The target is the RNA-binding protein KhpA: MKSLVEHIAKALVDEPDEVLVTEQQEGDTLSITLYVHPSDVGKVIGKQGRTAKAMRSLVYAAAVPEHKRVRLDIVD

The starting antibody Fv, with VH and VL each numbered sequentially, is: VH: QVQLQESGPGLVKPSQTLSLTCSFSGFSLSDEGVGVGWIRQPSGKGLEWLAHINDFGDTSYNPSLKSRLTISKDTSKNQVSLKITSVTAADTAVYFCARLIRTEHYFDSWGQGTLVTVSS VL: DIQMTQSTSSLSASVGDRVTITCRASQSVRFLLNWYQQKPGKAVKLLIYWASRLQSGVPSRFSGSGSGTDYTLTISSLQQEDFATYFCQQGLNLPYTFGQGTKLEIK

Folding the sequences together gives this model.
Amino acid sequence: MKSLVEHIAKALVDEPDEVLVTEQQEGDTLSITLYVHPSDVGKVIGKQGRTAKAMRSLVYAAAVPEHKRVRLDIVD
Amino acid sequence: QVQLQESGPGLVKPSQTLSLTCSFSGFSLSDEGVGVGWIRQPSGKGLEWLAHINDFGDTSYNPSLKSRLTISKDTSKNQVSLKITSVTAADTAVYFCARLIRTEHYFDSWGQGTLVTVSS
Amino acid sequence: DIQMTQSTSSLSASVGDRVTITCRASQSVRFLLNWYQQKPGKAVKLLIYWASRLQSGVPSRFSGSGSGTDYTLTISSLQQEDFATYFCQQGLNLPYTFGQGTKLEIK
Repeated sequence: MKSLVEHIAKALVDEPDEVLVTEQQEGDTLSITLYVHPSDVGKVIGKQGRTAKAMRSLVYAAAVPEHKRVRLDIVD
Repeated sequence: QVQLQESGPGLVKPSQTLSLTCSFSGFSLSDEGVGVGWIRQPSGKGLEWLAHINDFGDTSYNPSLKSRLTISKDTSKNQVSLKITSVTAADTAVYFCARLIRTEHYFDSWGQGTLVTVSS
Repeated sequence: DIQMTQSTSSLSASVGDRVTITCRASQSVRFLLNWYQQKPGKAVKLLIYWASRLQSGVPSRFSGSGSGTDYTLTISSLQQEDFATYFCQQGLNLPYTFGQGTKLEIK
């Protein structure tokens, strides 16, 4: 999960070296948090949150074969 | 204004269960992006994170104590509880509860702490 | 676990001094490094989050810097109320871990 989110975020932003993805197990949920440079927050969220929603959908779909609960948070 | 306050038994005998309650105001665990955690400090020593519970009810425990720890919440009462089973003298410490900003990974408001002594 | 080391356990200084407190992580914590102030009998206070971000209500004489494994907390002109113990904490991985603390004492 971490590398998938990291790869997508680096492709979207102007400061790819500032991309950080954390992955923490919290109970039964794998909590994934994406950090980007403040100037890139709009690029990962997208208009009306559409890019963030698409990224969440990909992460949730990738979790289905492993029967995992996942959460993706984008820190702005 | 965010405020947290710990309550506990003060004195606990070895092998017993230590029960702590954090009562807080100025926020709710139904609010997005928050949690409540427990941190302890033995006399003259550093701080040790024990556990936290987030707004979704997910729990996280320090692996060094995981089998002995249980954290729970009562959202309607603005309370979070911690139990530590089978206590020893090593569990003597000041116990703090603190608000976790979940995705930012820091504790922005702390209680003043409550001393728990494990002694025969 | 990521170990946080504050190599100085106590430090003596006078009001008006510039003070620097250091913290080293056993592996990179990127910018997920926080600083706290503790006074006896008082609630612990967050000072700096994400290495360099000043918490609301904290005086501007406090600043944080560093990256990777090496971080510093600086007090540009020490005040009477700044005599306390200071802890760093990493937020990158669970378990969250703290440095052992640096006690700042009156000279």

All structures and binding outcomes described here are computational predictions, not experimental measurements.

The first mutant, with lysine in place of VH Thr59 and glycine in place of VL Arg30, can be regarded as a large upgrade to predicted binding. In CDR-H2, VH Lys59 keeps the backbone hydrogen bond to target Gly27, while in CDR-L1 the glycine gives up arginine's contact with target Leu20. Elsewhere, VH His105 and VL Tyr96 gain hydrogen bonds to target Thr22 and Gln24, respectively, and target Glu26 loses its bond to VH Asn54 but escapes the like charge of VH Asp58. Removing a charged residue from beside a leucine may help, although neither change is isolated. This mutant becomes the reference.

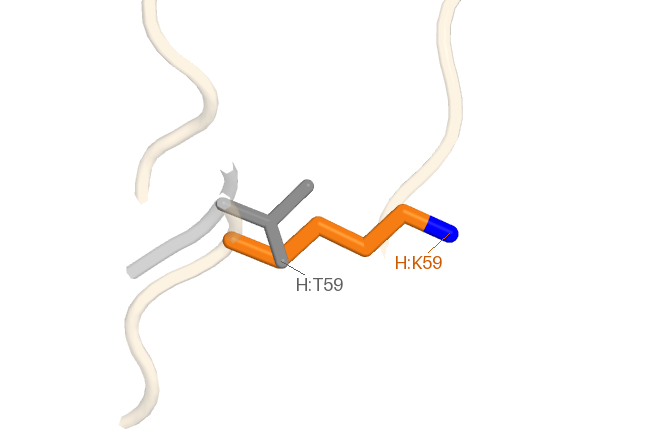
Lysine in place of VH Thr59, with the old side chain gray and the new one orange; target residues, blue in close-ups, are too distant to appear here. Each close-up shows one of several predicted models, with close polar atoms joined by dashes; the text follows the consensus of the predictions, so the two can differ.

Asparagine in place of VH Tyr106, with methionine in place of VL Leu32, leaves predicted affinity about unchanged. Neither residue at VH 106, in CDR-H3, holds a steady target contact, and methionine covers target Leu20 and Tyr35 as leucine does, suggesting that another flexible hydrophobic side chain fits here. VH His105 loses its hydrogen bonds, perhaps offset by gains that include a salt bridge from VH Asp58 to target Arg69. Neither change is kept.

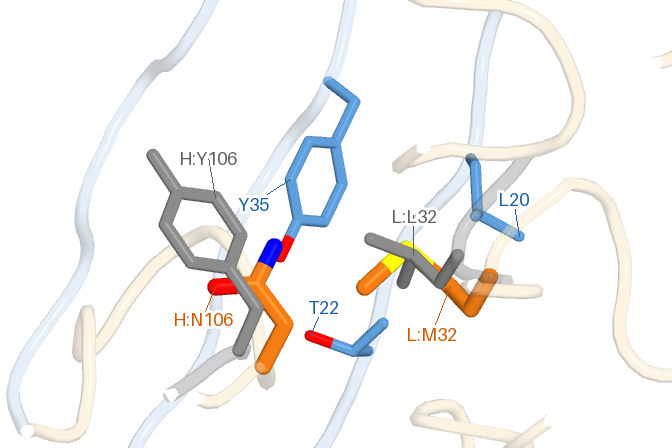
Methionine in place of VL Leu32 and asparagine in place of VH Tyr106, with target Leu20, Thr22 and Tyr35.

With threonine in place of VH His105, modelled affinity for the target decreases. This CDR-H3 histidine hydrogen-bonds to Thr22 and Tyr35 on the target's strands, whereas threonine only grazes Tyr35. Although polar, it is probably too short to reach the same partners. The backbone bond from VL Gly91 to target Gln24 also disappears, and the reference stands.

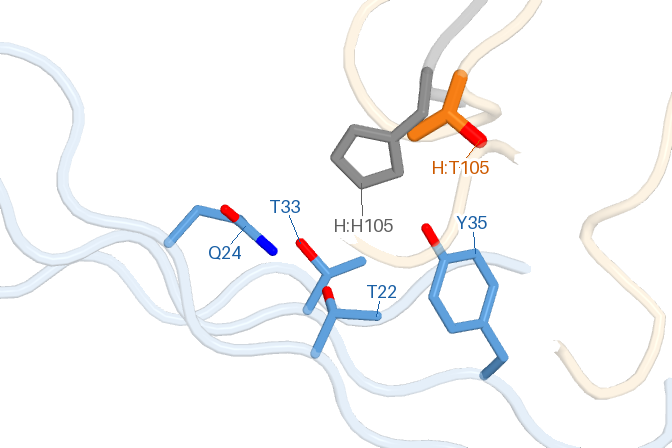
Threonine in place of VH His105, with target Thr22, Gln24, Thr33 and Tyr35.

The net result of arginine in place of VL Phe31 and histidine in place of VL Leu32 is far poorer predicted binding. In the reference, these CDR-L1 residues lie against target Leu20 and Tyr35. The mutant cannot be placed reliably on the target, so its contacts are unknown, but more polar side chains plausibly suit this hydrophobic patch badly. The pair is discarded.

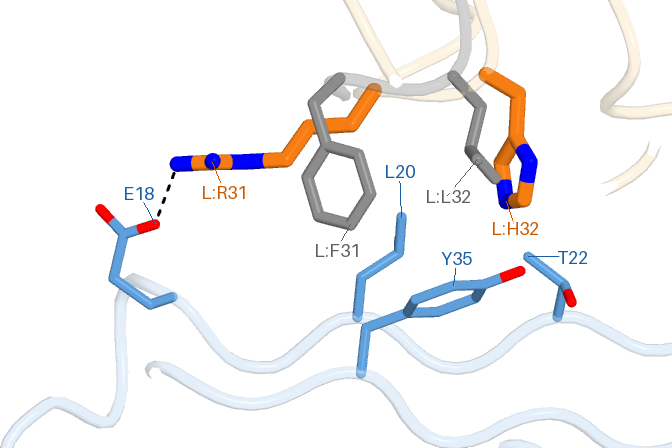
Arginine in place of VL Phe31 and histidine in place of VL Leu32, with target Glu18, Leu20, Thr22 and Tyr35.

Leucine in place of VH Lys59, together with proline in place of VL Leu32, amounts to a downgrade in computed binding. The backbone bond from VH 59 to target Gly27 again survives a new side chain. Proline still meets target Leu20 but no longer reaches Tyr35, and its ring may also constrain the loop. That is a plausible cause, though loss of the lysine could contribute. Neither change is carried forward.

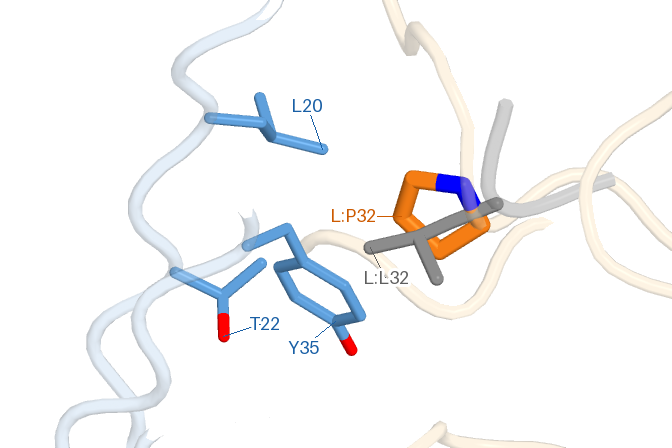
Proline in place of VL Leu32, with target Leu20, Thr22 and Tyr35.

Leucine in place of VH His105 sharply lowers this binder's predicted affinity. Leucine rests against target Thr22 but cannot reproduce histidine's hydrogen bonds to that residue and Tyr35. New bonds from VH Asp58 to target Thr29 and Arg69 do not compensate. The hydroxyl-bearing surface opposite VH 105 appears to need a polar partner, and the reference is retained.

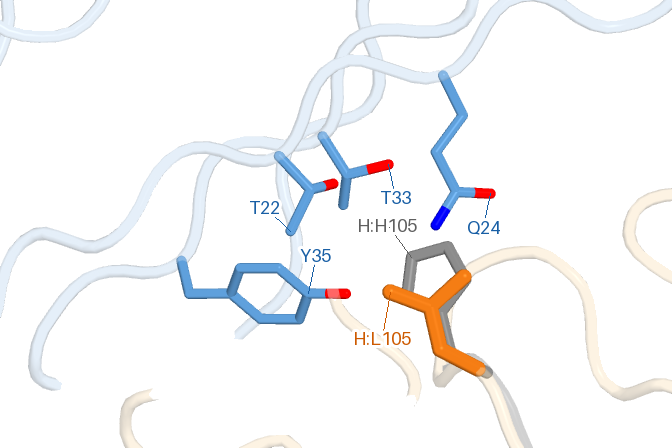
Leucine in place of VH His105, with target Thr22, Gln24, Thr33 and Tyr35.

For the mutant with asparagine in place of VH Arg102 and tryptophan in place of VL Phe31, expected affinity falls steeply. No dependable model of the complex emerges. Asparagine cannot supply the salt bridge that the CDR-H3 arginine makes with target Asp73, and tryptophan may be too bulky for the site on target Leu20 and Tyr35. Either change could be responsible, and both are dropped.

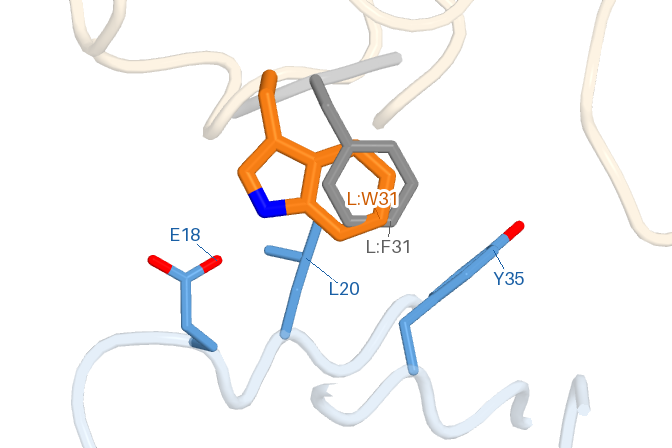
Tryptophan in place of VL Phe31, with target Glu18, Leu20 and Tyr35.

The verdict on leucine in place of VH Phe56 and valine in place of VH Thr103 is poorer predicted binding. Leucine still lies against target Arg71, and valine keeps the backbone bond to target Tyr35 and the contact with Asp73 while adding Val75. However, VH Asp58 loses its salt bridge to target Arg71. That loss, the missing aromatic face beside the arginine, or a nonpolar group beside target Asp73 might each matter. The reference stays.

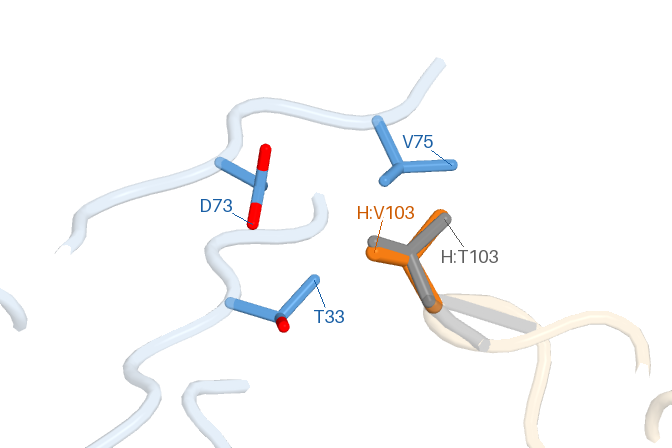
Valine in place of VH Thr103, with target Thr33, Asp73 and Val75.

Lysine in place of VH His105 can be viewed as an upgrade to modelled binding. It exchanges the hydrogen bonds to target Thr22 and Tyr35 for a bond to Gln24. VH Asn54 also regains its bond to target Glu26, and VH Thr103 reaches target Val75, although VH Asp58 again sits near the like charge of Glu26. A long, flexible donor seems to suit this polar site, and its positive charge may complement the nearby target glutamate, though no salt bridge is seen. This mutant becomes the reference.

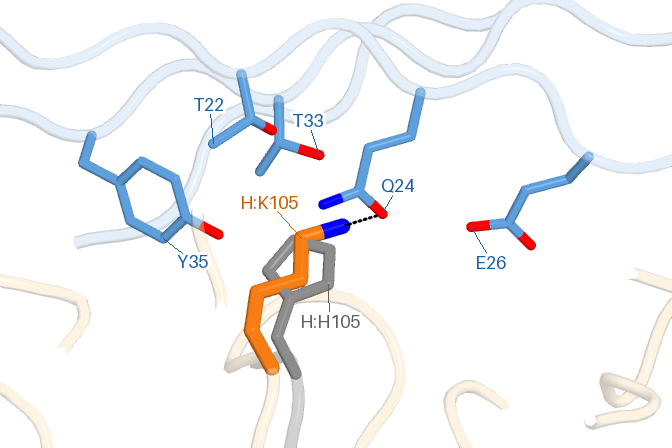
Lysine in place of VH His105, with target Thr22, Gln24, Glu26, Thr33 and Tyr35.

The effect of isoleucine in place of VH Arg102 and alanine in place of VL Gly30 is to lower predicted affinity. Alanine picks up a contact with target Leu20, but isoleucine makes no lasting contact, giving up the salt bridge to target Asp73 along with the unfavorable proximity to Arg71. Target Arg71 switches from VH Asp58 to VH Asp55, and VH Lys105 turns from target Gln24 to Thr33. The lost bridge to Asp73 is a likely but unisolated cause. Neither change is kept.

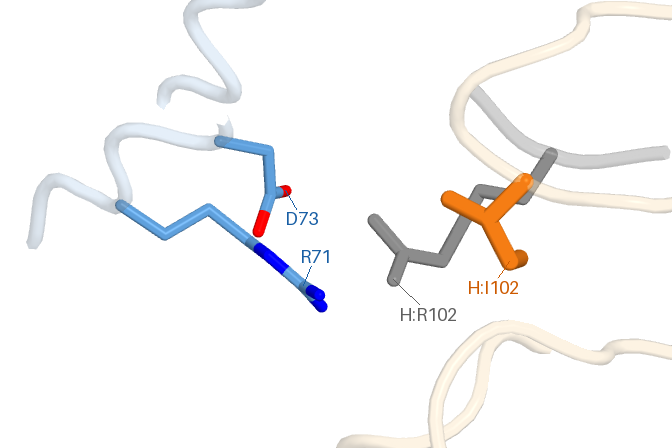
Isoleucine in place of VH Arg102, with target Arg71 and Asp73.

With asparagine in place of VH Thr103, computed affinity is essentially maintained. Asparagine preserves the backbone bond to target Tyr35 and the packing against Asp73 and Val75, and adds contact with target Thr33 and a hydrogen bond to Asp73. These additions bring no evident benefit, perhaps because shedding water from the amide costs about as much as they return. The reference keeps threonine.

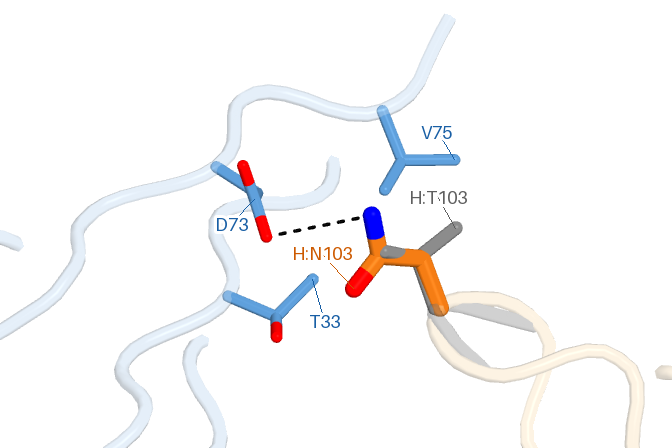
Asparagine in place of VH Thr103, with target Thr33, Asp73 and Val75.

Overall, asparagine in place of VH Thr103 combined with histidine in place of VH Lys105 gives much poorer predicted binding. Histidine returns to target Thr22 and Tyr35 at the expense of the bond to Gln24, while asparagine hydrogen-bonds to target Thr33 and Asp73. Since asparagine alone is neutral, the comparison points to the loss of lysine, possibly aggravated by the pairing. The contacts do not explain the size of the drop, and the mutant is set aside.

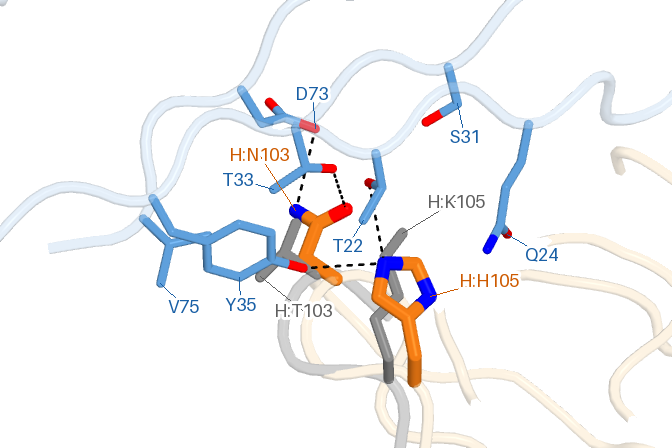
Asparagine in place of VH Thr103 and histidine in place of VH Lys105, with target Thr22, Gln24, Thr33, Tyr35 and Asp73.

Aspartate in place of VH Ser60, with serine in place of VH Thr103, represents a large downgrade to expected binding. In the reference, VH Ser60 of CDR-H2 only brushes target Gln25, Glu26 and Gly27; the mutant's position on the target is too uncertain to assign contacts. Aspartate may be repelled by target Glu26, and serine lacks a methyl group that may aid packing against target Asp73 and Val75. The effects cannot be separated, and the reference holds.

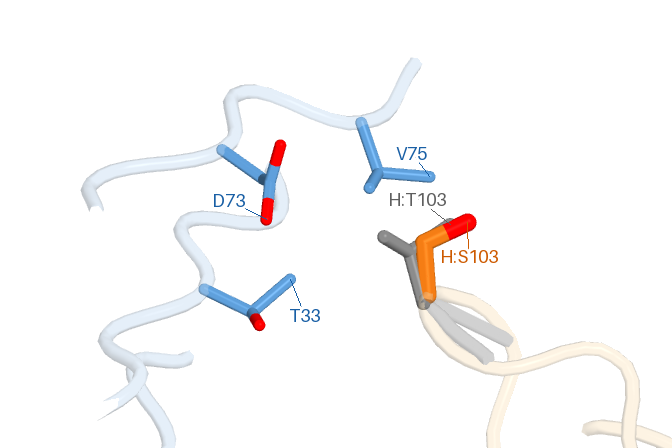
Serine in place of VH Thr103, laid onto the reference pose, with target Thr33, Asp73 and Val75.

Glutamine in place of VH Lys105 reduces the binder's modelled affinity. Where lysine bonds to target Gln24, glutamine merely skims that residue, Thr22, Thr33 and Tyr35. VL Tyr96 also loses its bond to target Gln24, and VH Thr103 its contact with target Val75. Polarity alone thus seems insufficient, with lysine's reach or charge probably making the difference. Lysine is retained.

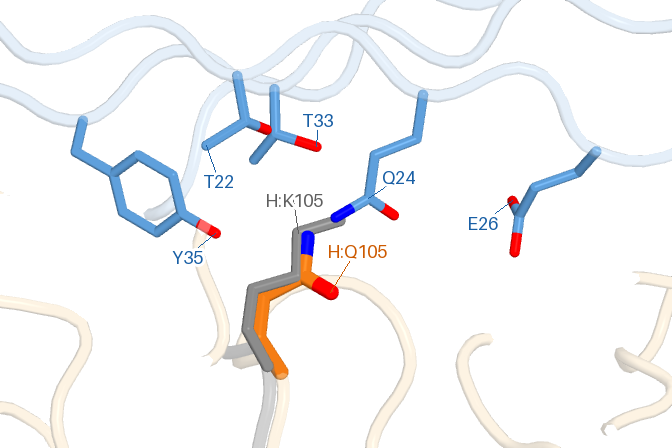
Glutamine in place of VH Lys105, with target Thr22, Gln24, Glu26, Thr33 and Tyr35.

With lysine in place of VL Phe31, predicted affinity for the target declines. The phenyl ring covers target Leu20 and Tyr35, whereas lysine finds no stable partner. VL Trp50 in CDR-L2 shifts from target Val75 to Leu20, and VH Lys105 from target Gln24 to Thr33. This single change supports the inference that VL 31 contributes through hydrophobic packing, and phenylalanine stays.

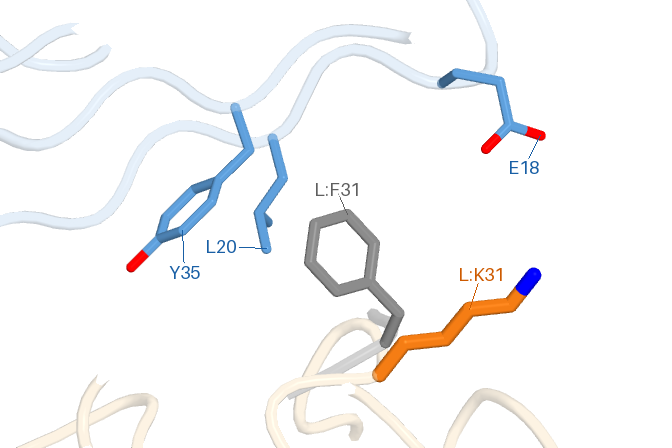
Lysine in place of VL Phe31, with target Glu18, Leu20 and Tyr35.

The outcome of phenylalanine in place of VH Asp58 is far poorer computed binding. The CDR-H2 aspartate lies against target Glu26 and forms a salt bridge with Arg71, while the mutant has no trustworthy bound arrangement. Any relief of charge repulsion is presumably outweighed by losing the bridge or by crowding a large ring into a polar site. The change is not adopted.

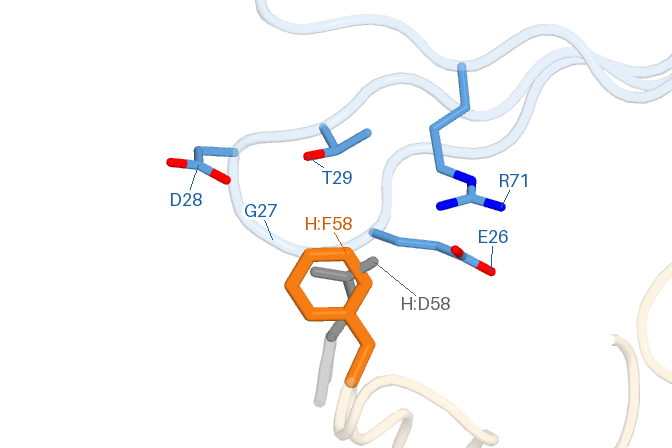
Phenylalanine in place of VH Asp58, with target Glu26, Gly27, Asp28, Thr29 and Arg71.

The best design overall carries lysine in place of VH Thr59, lysine in place of VH His105 and glycine in place of VL Arg30. Its interface is confidently modelled, and it is predicted to bind far better than the starting Fv.

Its sequence is: VH: QVQLQESGPGLVKPSQTLSLTCSFSGFSLSDEGVGVGWIRQPSGKGLEWLAHINDFGDKSYNPSLKSRLTISKDTSKNQVSLKITSVTAADTAVYFCARLIRTEKYFDSWGQGTLVTVSS VL: DIQMTQSTSSLSASVGDRVTITCRASQSVGFLLNWYQQKPGKAVKLLIYWASRLQSGVPSRFSGSGSGTDYTLTISSLQQEDFATYFCQQGLNLPYTFGQGTKLEIK

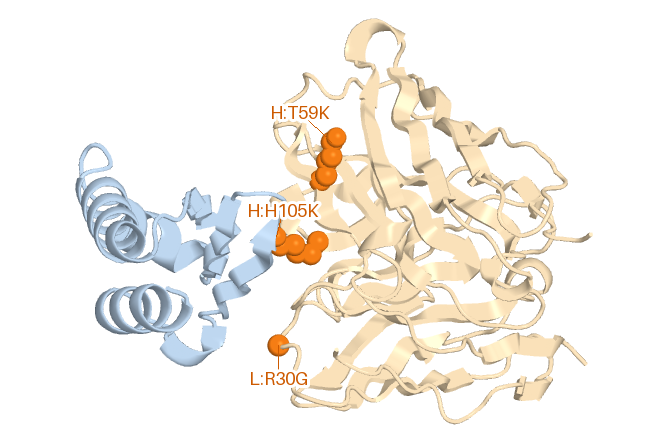
The whole final complex, with the target pale blue, the binder pale orange and the side chains that differ from the start as orange spheres.

Against KhpA, the predictions favor hydrophobic cover for target Leu20, Tyr35 and Val75, supplied by VL Phe31, Leu32 and Trp50, with methionine apparently tolerated at VL 32. Beside this patch they favor hydrogen bonds to target Gln24, from VL Tyr96, the backbones of VL Gly91 and Leu92, and a long, positively charged donor at VH 105, where lysine is the best residue tried. Threonine or asparagine serves at VH 103, whose backbone bonds to target Tyr35.

They also favor complementary charges, with VH Arg102 opposite target Asp73 and VH Asp58 opposite target Arg71, against which VH Phe56 rests. Lysine at VH 59, whose backbone pairs with target Gly27, and glycine at VL 30 are supported as a pair. The clearest things to avoid are a short or nonpolar residue at VH 105, a positive charge at VL 31 and a bulky hydrophobic residue at VH 58. Proline at VL 32, aspartate at VH 60 and replacement of VH Arg102 or Phe56 also look unfavorable, though only on the evidence of combined changes.